# Minibinder mutations against an AraC effector-binding domain

The target is an AraC effector-binding domain-containing protein from Bacillota.

Target sequence: MNYEIVKLKEKTVAGIIIKTSNGDPNMQKVISETWQKFFMEGFYQSILNKKNHNTIGLYTNYENKLNGKYDMMTCCEIFNEDSLPNEIEIIRIPEGKYAKFQIKGNAMEIVGEFWNNLWKMDLNRKFSFDFEEYKGGCDMESAEIDIYISIA

Starting binder sequence: DEDDPERRYVIMMVMVSFRREFKAYRDGDISREELEKIIEQIRKVFERYGLSEDEFERFLRRLMRQ

In silico complex, binder last:
């Protein structure tokens, strides 16, 4: 998979968080249900100060890299923290160096394929903030997704 | 009546978020009755975004082909 190294400025994101682990047999179900909740229970709509329409799947607060618990957040980037509902959590994604991957294709398939292939790559991963950004305006069959992996 | 980019985006993301359930139906792991309950929940969300019945049926058919 092709990537470029980018230096990102800090992002403030707002959304809902769950904790899971790759060893949890329900991990994929819990992550999927968090995305469903974000849209179906009105959390996405409740964030009024979005920088854009895009949603972000953020993985952070890793307790032991691949072998421990981590937080997964469904969220949007925001201009400021004003007027957010009580249930909405806020995280700052730090400025720093990331490996940026641009993937395109059927939204139902390409993200899972990305994560399966990432484990085969020789990246110097930090396991700090890793996120996928679903670009607005795309069709399901030709979705555009940017994935940022924190690196040393 | 006006095309709303945010509405189209949300519709796409909702469909993607249910991909596991639709695959489970195609694989025979959940019943048609279980699938129809999920479809009804999705329909209610789309009504909040002003989606017409025809638009919903088209998106549903595309999802079911996955």
């Amino acid at each position: 998979m092709n990537y470029e190294i980018v230096k990102l400025k800090e992002k403030t994101v707002a959304g809902i968080i769950i904790k899971t682990s790759n060893g949890d047999p329900n991990m994929q179900k819990v992550i999927s249900e968090t995305w469903q909740k974000f849209f179906m229970e009105g959390f996405y709509q409740s964030i009024l100060n979005k920088k854009n329409h895009n949603t972000i799947g953020l993985y952070t607060n890793y307790e032991n890299k691949l072998n421990g618990k981590y937080d997964m957040m469904t969220c949007c980037e925001i201009f400021n923290e004003d007027s957010l509902p009580n249930e909405i959590e806020i995280i700052r994604i730090p400025e720093g160096k990331y490996a940026k991957f641009q993937i395109k294709g059927n939204a139902m398939e390409i993200v899972g394929e990305f994560w399966n292939n990432l484990w085969k790559m020789d990246l110097n991963r930090k396991f700090s903030f890793d996120f996928e950004e679903y670009k607005g305006g795309c069709d399901m069959e030709s979705a555009e997704i940017d994935i940022y992996i924190s690196i040393a | 009546d006006e095309d709303d980019p945010e509405r189209r985006y949300v519709i796409m993301m909702v469909m993607v978020s249910f991909r596991r359930e639709f695959k489970a139906y195609r694989d025979g792991d959940i019943s048609r009755e279980e699938l129809e309950k999920i479809i009804e929940q999705i329909r209610k969300v789309f009504e909040r975004y002003g989606l017409s019945e025809d638009e919903f049926e088209r998106f549903l058919r595309r999802l079911m082909r996955q």

All structures and binding outcomes here are predicted by computation, and none is measured.

## Helix 1 and its flanking contacts

M12E/F18M/E21R/Q41Y is a far poorer predicted binder than the starting sequence. In the parent sequence, binder M12 lies against target D139 and M140, binder F18 against target Q36 and M40, and binder E21 hydrogen-bonds to target Q36. The mutant cannot be placed reliably, so repulsion between its E12 and target D139 is only one possible cause.

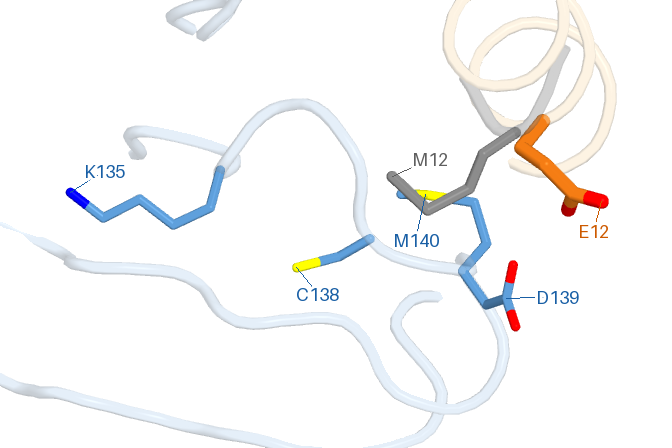
M12E near target D139 and M140, with the old side chain gray, the new one orange and target residues blue. The close-ups each come from a single predicted structure, whose polar contacts are dashed; the text counts only contacts that most of the models share.

E6Y/E21R/Y49W/R62Y also gives a far poorer predicted binder, with no dependable pose. The mutations replace binder E6, which touches target H53, and binder R62 on helix 3, which forms a salt bridge with target E141. E21R recurs, but its effect is not isolated.

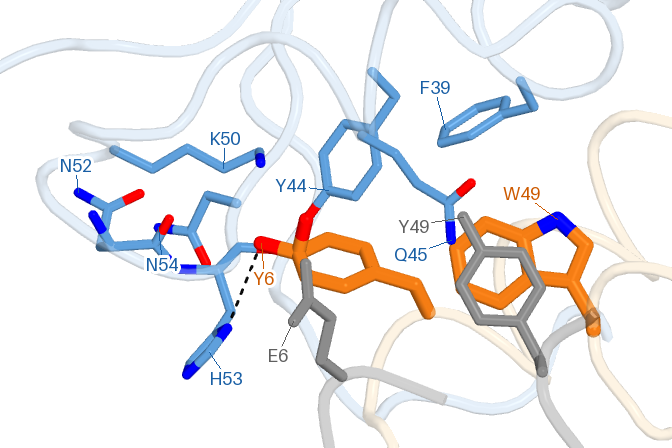
E6Y and Y49W near target Y44, Q45 and H53.

Y9H is a better predicted binder and becomes the parent sequence. The smaller ring on helix 1 keeps the hydrogen bond to target T55, while its backbone partners shift from target T55 and Y134 to H53 and K135. Binder R8 gains a bond to the target G137 backbone. Histidine covers less surface, suggesting that polar fit matters more here than bulk.

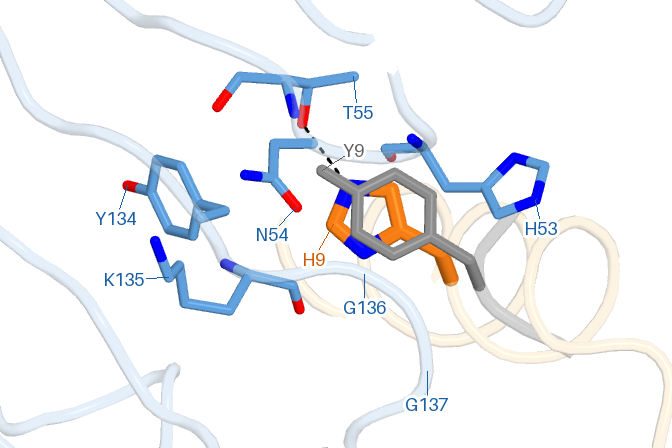
Y9H among target H53, T55, Y134 and K135.

With V10F/M13Y/V16L/Y49T, the design is a far poorer predicted binder. Binder M13 lies against target W35, F39 and Y134, whereas tyrosine leaves W35 and Y134 to bond with the target backbone at H53 and T55. Binder residues 6, 8, 9 and 49 lose hydrogen bonds. Larger side chains may disturb the seating of helix 1.

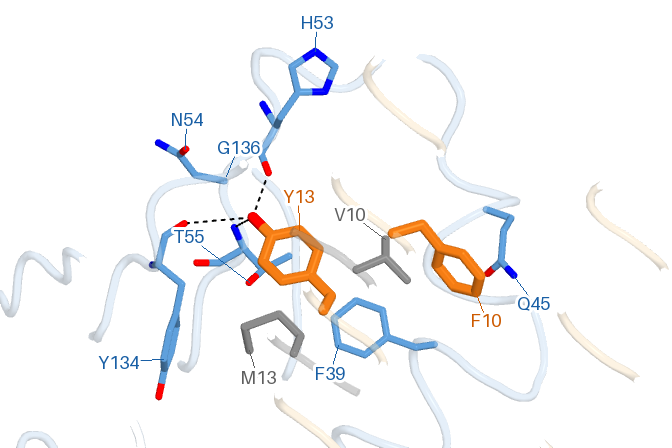
M13Y and V10F near target F39, Q45, H53 and T55.

## The central helix and its edges

S17A leaves predicted binding about the same, and the parent sequence stands. Alanine preserves the packing against target W35 and Q36 and the backbone hydrogen bond to Q36, so the serine hydroxyl appears dispensable.

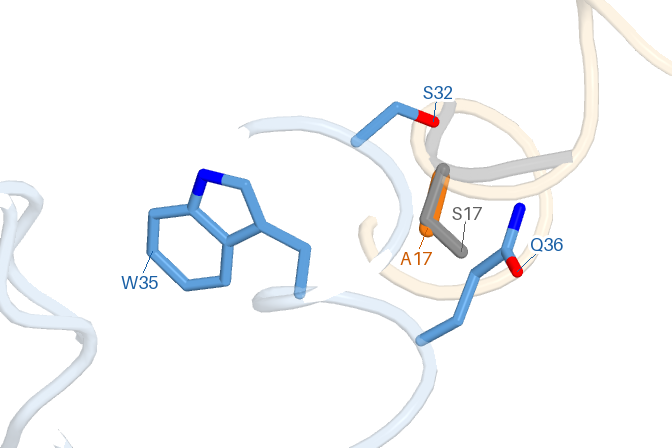
S17A beside target S32, W35 and Q36.

R8E/M13I/M15L/R20M yields a poorer predicted binder. Binder I13 and L15 keep the methionines' packing partners, but replacing R8 and R20 removes hydrogen bonds to target G137 and Q28. Binder R62 also loses its salt bridge to target D139. The lost polar contacts or altered side-chain shapes could be responsible.

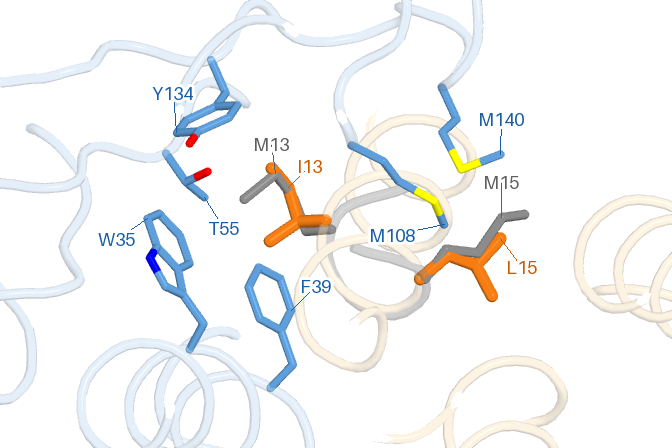
M13I and M15L near target W35, F39, Y134 and M140.

M13I/V14R/E21R/R48S is a far poorer predicted binder and adopts no reliable pose. In the parent sequence, binder M13 and V14 both rest on target F39. Arginine at position 14 would bring a long, charged side chain to this nonpolar patch, a plausible but unisolated cause.

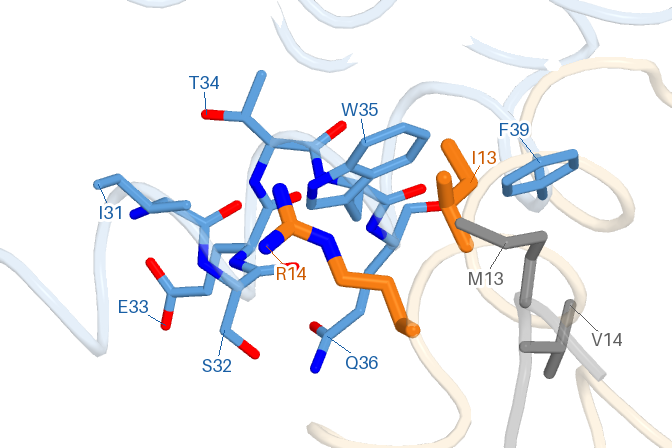
M13I and V14R laid onto the parent pose, near target W35, Q36 and F39.

A far poorer predicted binder also results from M12L/M15E/S17Y/E21Q. Binder M12 and M15 originally contact target M140, and binder S17 sits close against target W35 and Q36. Glutamate may suit the methionine surface badly, and tyrosine may crowd the target helix, but the mutant's placement is too uncertain to tell.

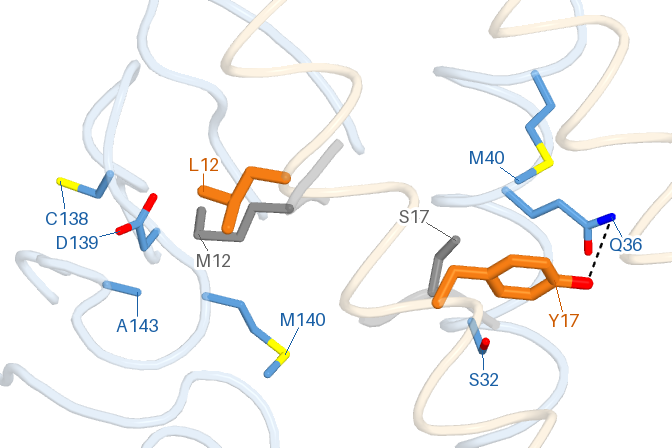
M12L and S17Y near target S32, Q36 and M140.

## The N-terminal turns and the F39 patch

E6R is neither a better nor a poorer predicted binder, and is not kept. Arginine still touches target H53 but gives up glutamate's contacts with target Y44, while binder R8 and Y49 gain contacts with target C138 and F39, respectively. This edge position seems to tolerate either charge.

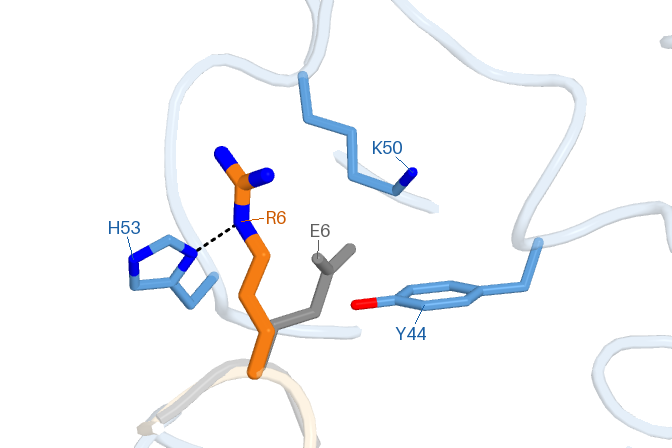
E6R beside target Y44, K50 and H53.

R8L/H9S/V10I/Q66R makes a poorer predicted binder. Binder S9 still bonds to the target backbone but loses histidine's hydrogen bond to target T55 and its packing on T55, Y134 and G136. Binder L8 drops the bond to target G137, R66 leaves target M108, and I10 keeps valine's partners. Serine may be too short for its site.

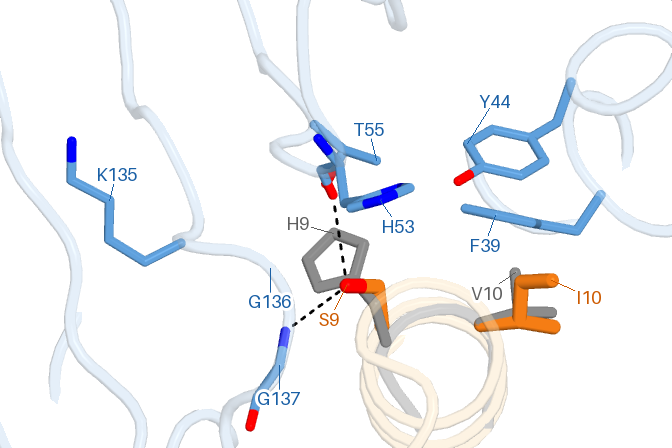
H9S and V10I near target F39, Y44, H53 and T55.

The R8Y/V14I/S17G/Q41A design is likewise a poorer predicted binder. Binder position 8 loses its bond to target G137, position 14 shifts from target F39 to M40, and position 17 stops packing on target W35 and Q36. Glycine may also destabilize the helix.

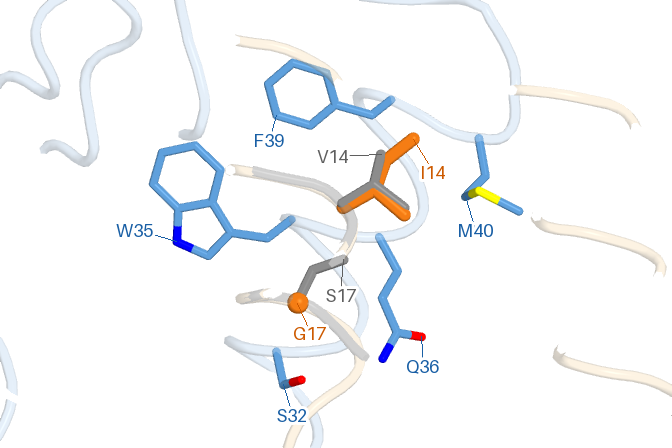
S17G and V14I near target W35, Q36, F39 and M40.

## The M108 loop and the Y44 surface

R19F is about as good a predicted binder as the parent sequence, which is retained. Phenylalanine lies against target M108 as arginine does, but cannot form its hydrogen bond to the M108 backbone. That bond appears to contribute little.

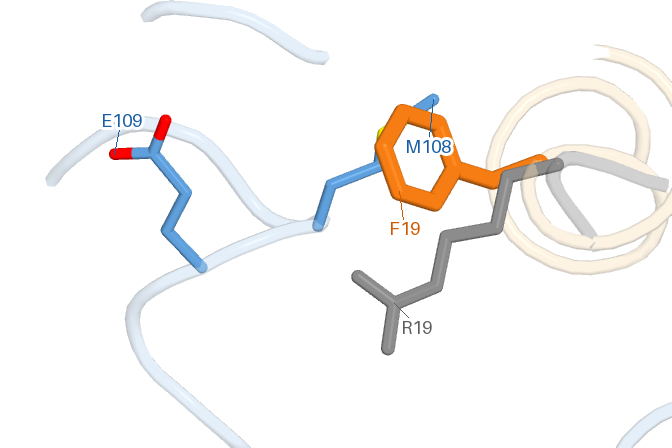
R19F beside target M108 and E109.

P5S/V10S/R19M/R62E produces a poorer predicted binder. Binder S5 only grazes target H53, and S10 largely loses valine's hold on target F39 and Y44. Binder E62 forfeits the salt bridge to target D139 and brings a negative charge near target E141. Since binder M19 still touches target M108, the other mutations are likelier causes.

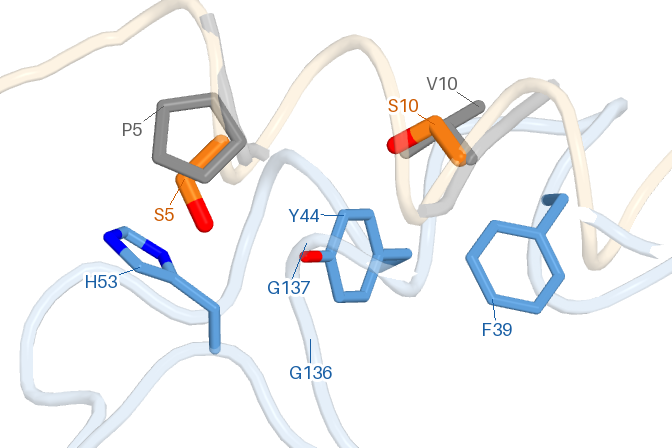
P5S and V10S near target F39, Y44 and H53.

R19N makes no appreciable difference to predicted binding and is not carried forward. Asparagine also keeps contact with target M108 without the backbone bond, so binder position 19 seems to accept quite different side chains.

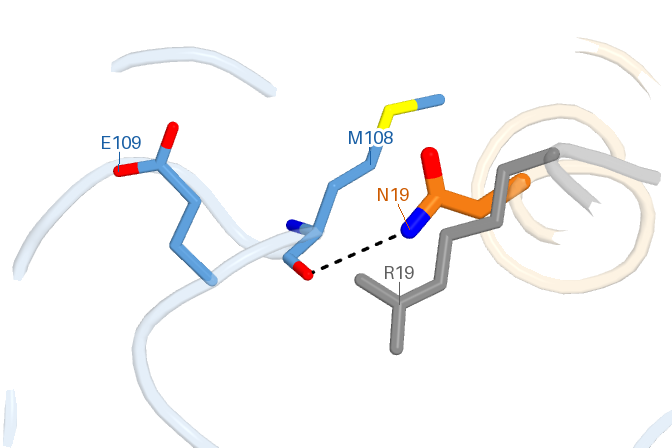
R19N beside target M108 and E109.

E6K/V14N/V16A/R48Y is a far poorer predicted binder, with no trustworthy placement. In the parent sequence, binder E6 bonds to target Y44, and binder V14 and V16 touch target F39 and A107. Because E6R is tolerated, loss of the valines' nonpolar packing is a likelier explanation than the charge reversal.

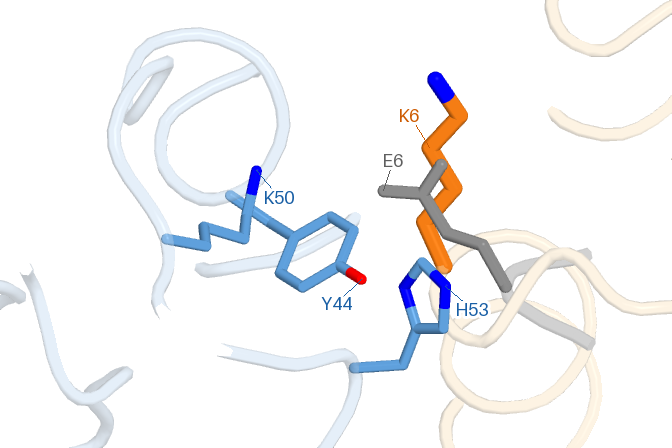
E6K laid onto the parent pose, near target Y44, K50 and H53.

## The M40 patch and the D139–E141 loop

R8S/Q41D/V45F/R62K is a better predicted binder and becomes the parent sequence. On helix 2, binder F45 reaches target F39 as well as M40, whereas valine touches only M40. Binder D41 stays marginal, S8 loses the bond to target G137, and K62 lacks the salt bridge to target D139. Added aromatic packing plausibly outweighs these and other losses, although V45F is not tested alone.

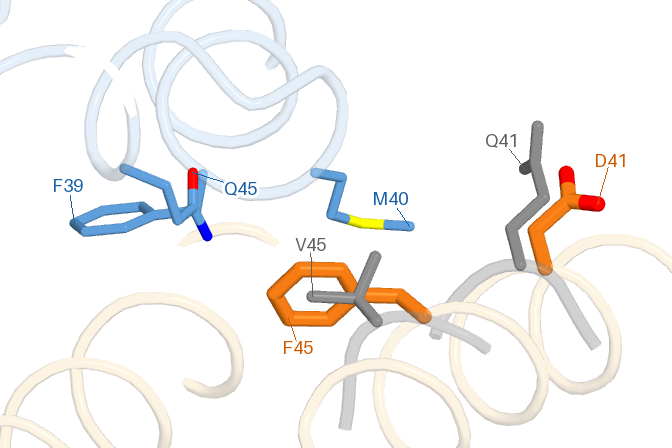
V45F and Q41D near target F39, M40 and Q45.

Adding H9Q/M12Q/R19H/Q66N gives a better predicted binder, and these mutations are kept. Binder Q9 retains the hydrogen bond to target T55 and bonds to the target Y134 backbone. Binder Q12 keeps methionine's packing partners and adds a bond to the target M140 backbone. Binder H19 stays on target M108, while the terminal N66 gains bonds to target N106 and E141. Neutral amides appear to suit these polar sites, but their individual contributions are unresolved.

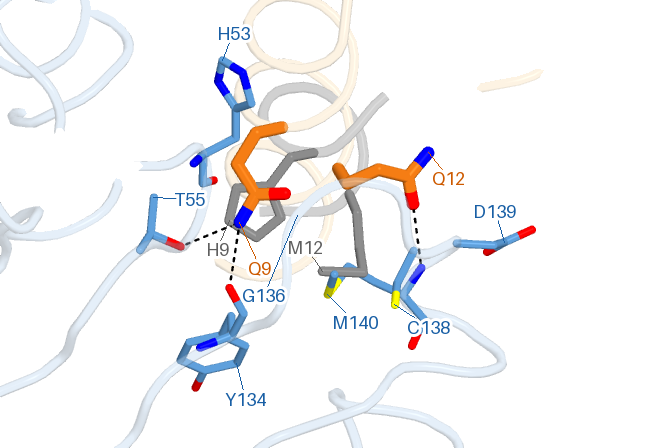
H9Q and M12Q near target T55, Y134, D139 and M140.

## The whole interface

The best design carries R8S/Y9Q/M12Q/R19H/Q41D/V45F/R62K/Q66N. It is a far better predicted binder than the starting sequence, and its interface is modelled with confidence.

Final sequence: DEDDPERSQVIQMVMVSFHREFKAYRDGDISREELEKIIEDIRKFFERYGLSEDEFERFLRKLMRN

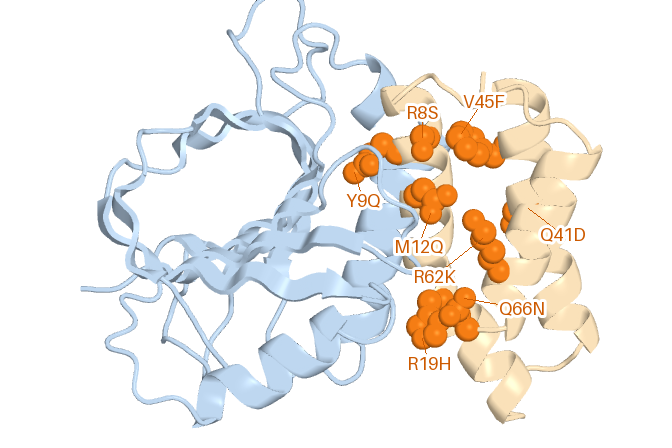
The final complex, with the target pale blue, the binder pale orange and side chains that differ from the start as orange spheres.

The predictions favor a nonpolar core over target W35, F39, M40, Y44 and Y134. Binder V10, M13, V14 and F18 supply it from helix 1, joined by an aromatic residue at position 45, while V16 covers target M108 and M140. Binder position 17 suits a small side chain, serine or alanine.

Around this core, they favor histidine or glutamine at binder position 9 to reach target T55, and Y9H is the only improvement traced to a single mutation. The best design also has amides at positions 12 and 66, and pairs its K62 and R65 with the acidic target residues D139 and E141. Binder positions 6 and 19 tolerate the single mutations tried.

The changes to avoid are less certain, because each appears only in combination. In the binder, poorer predictions accompany polar residues at 10 or 14, replacement of M13 or E21, tyrosine or glycine at 17, and glutamate at 12, 15 or 62 near the target's acidic loop.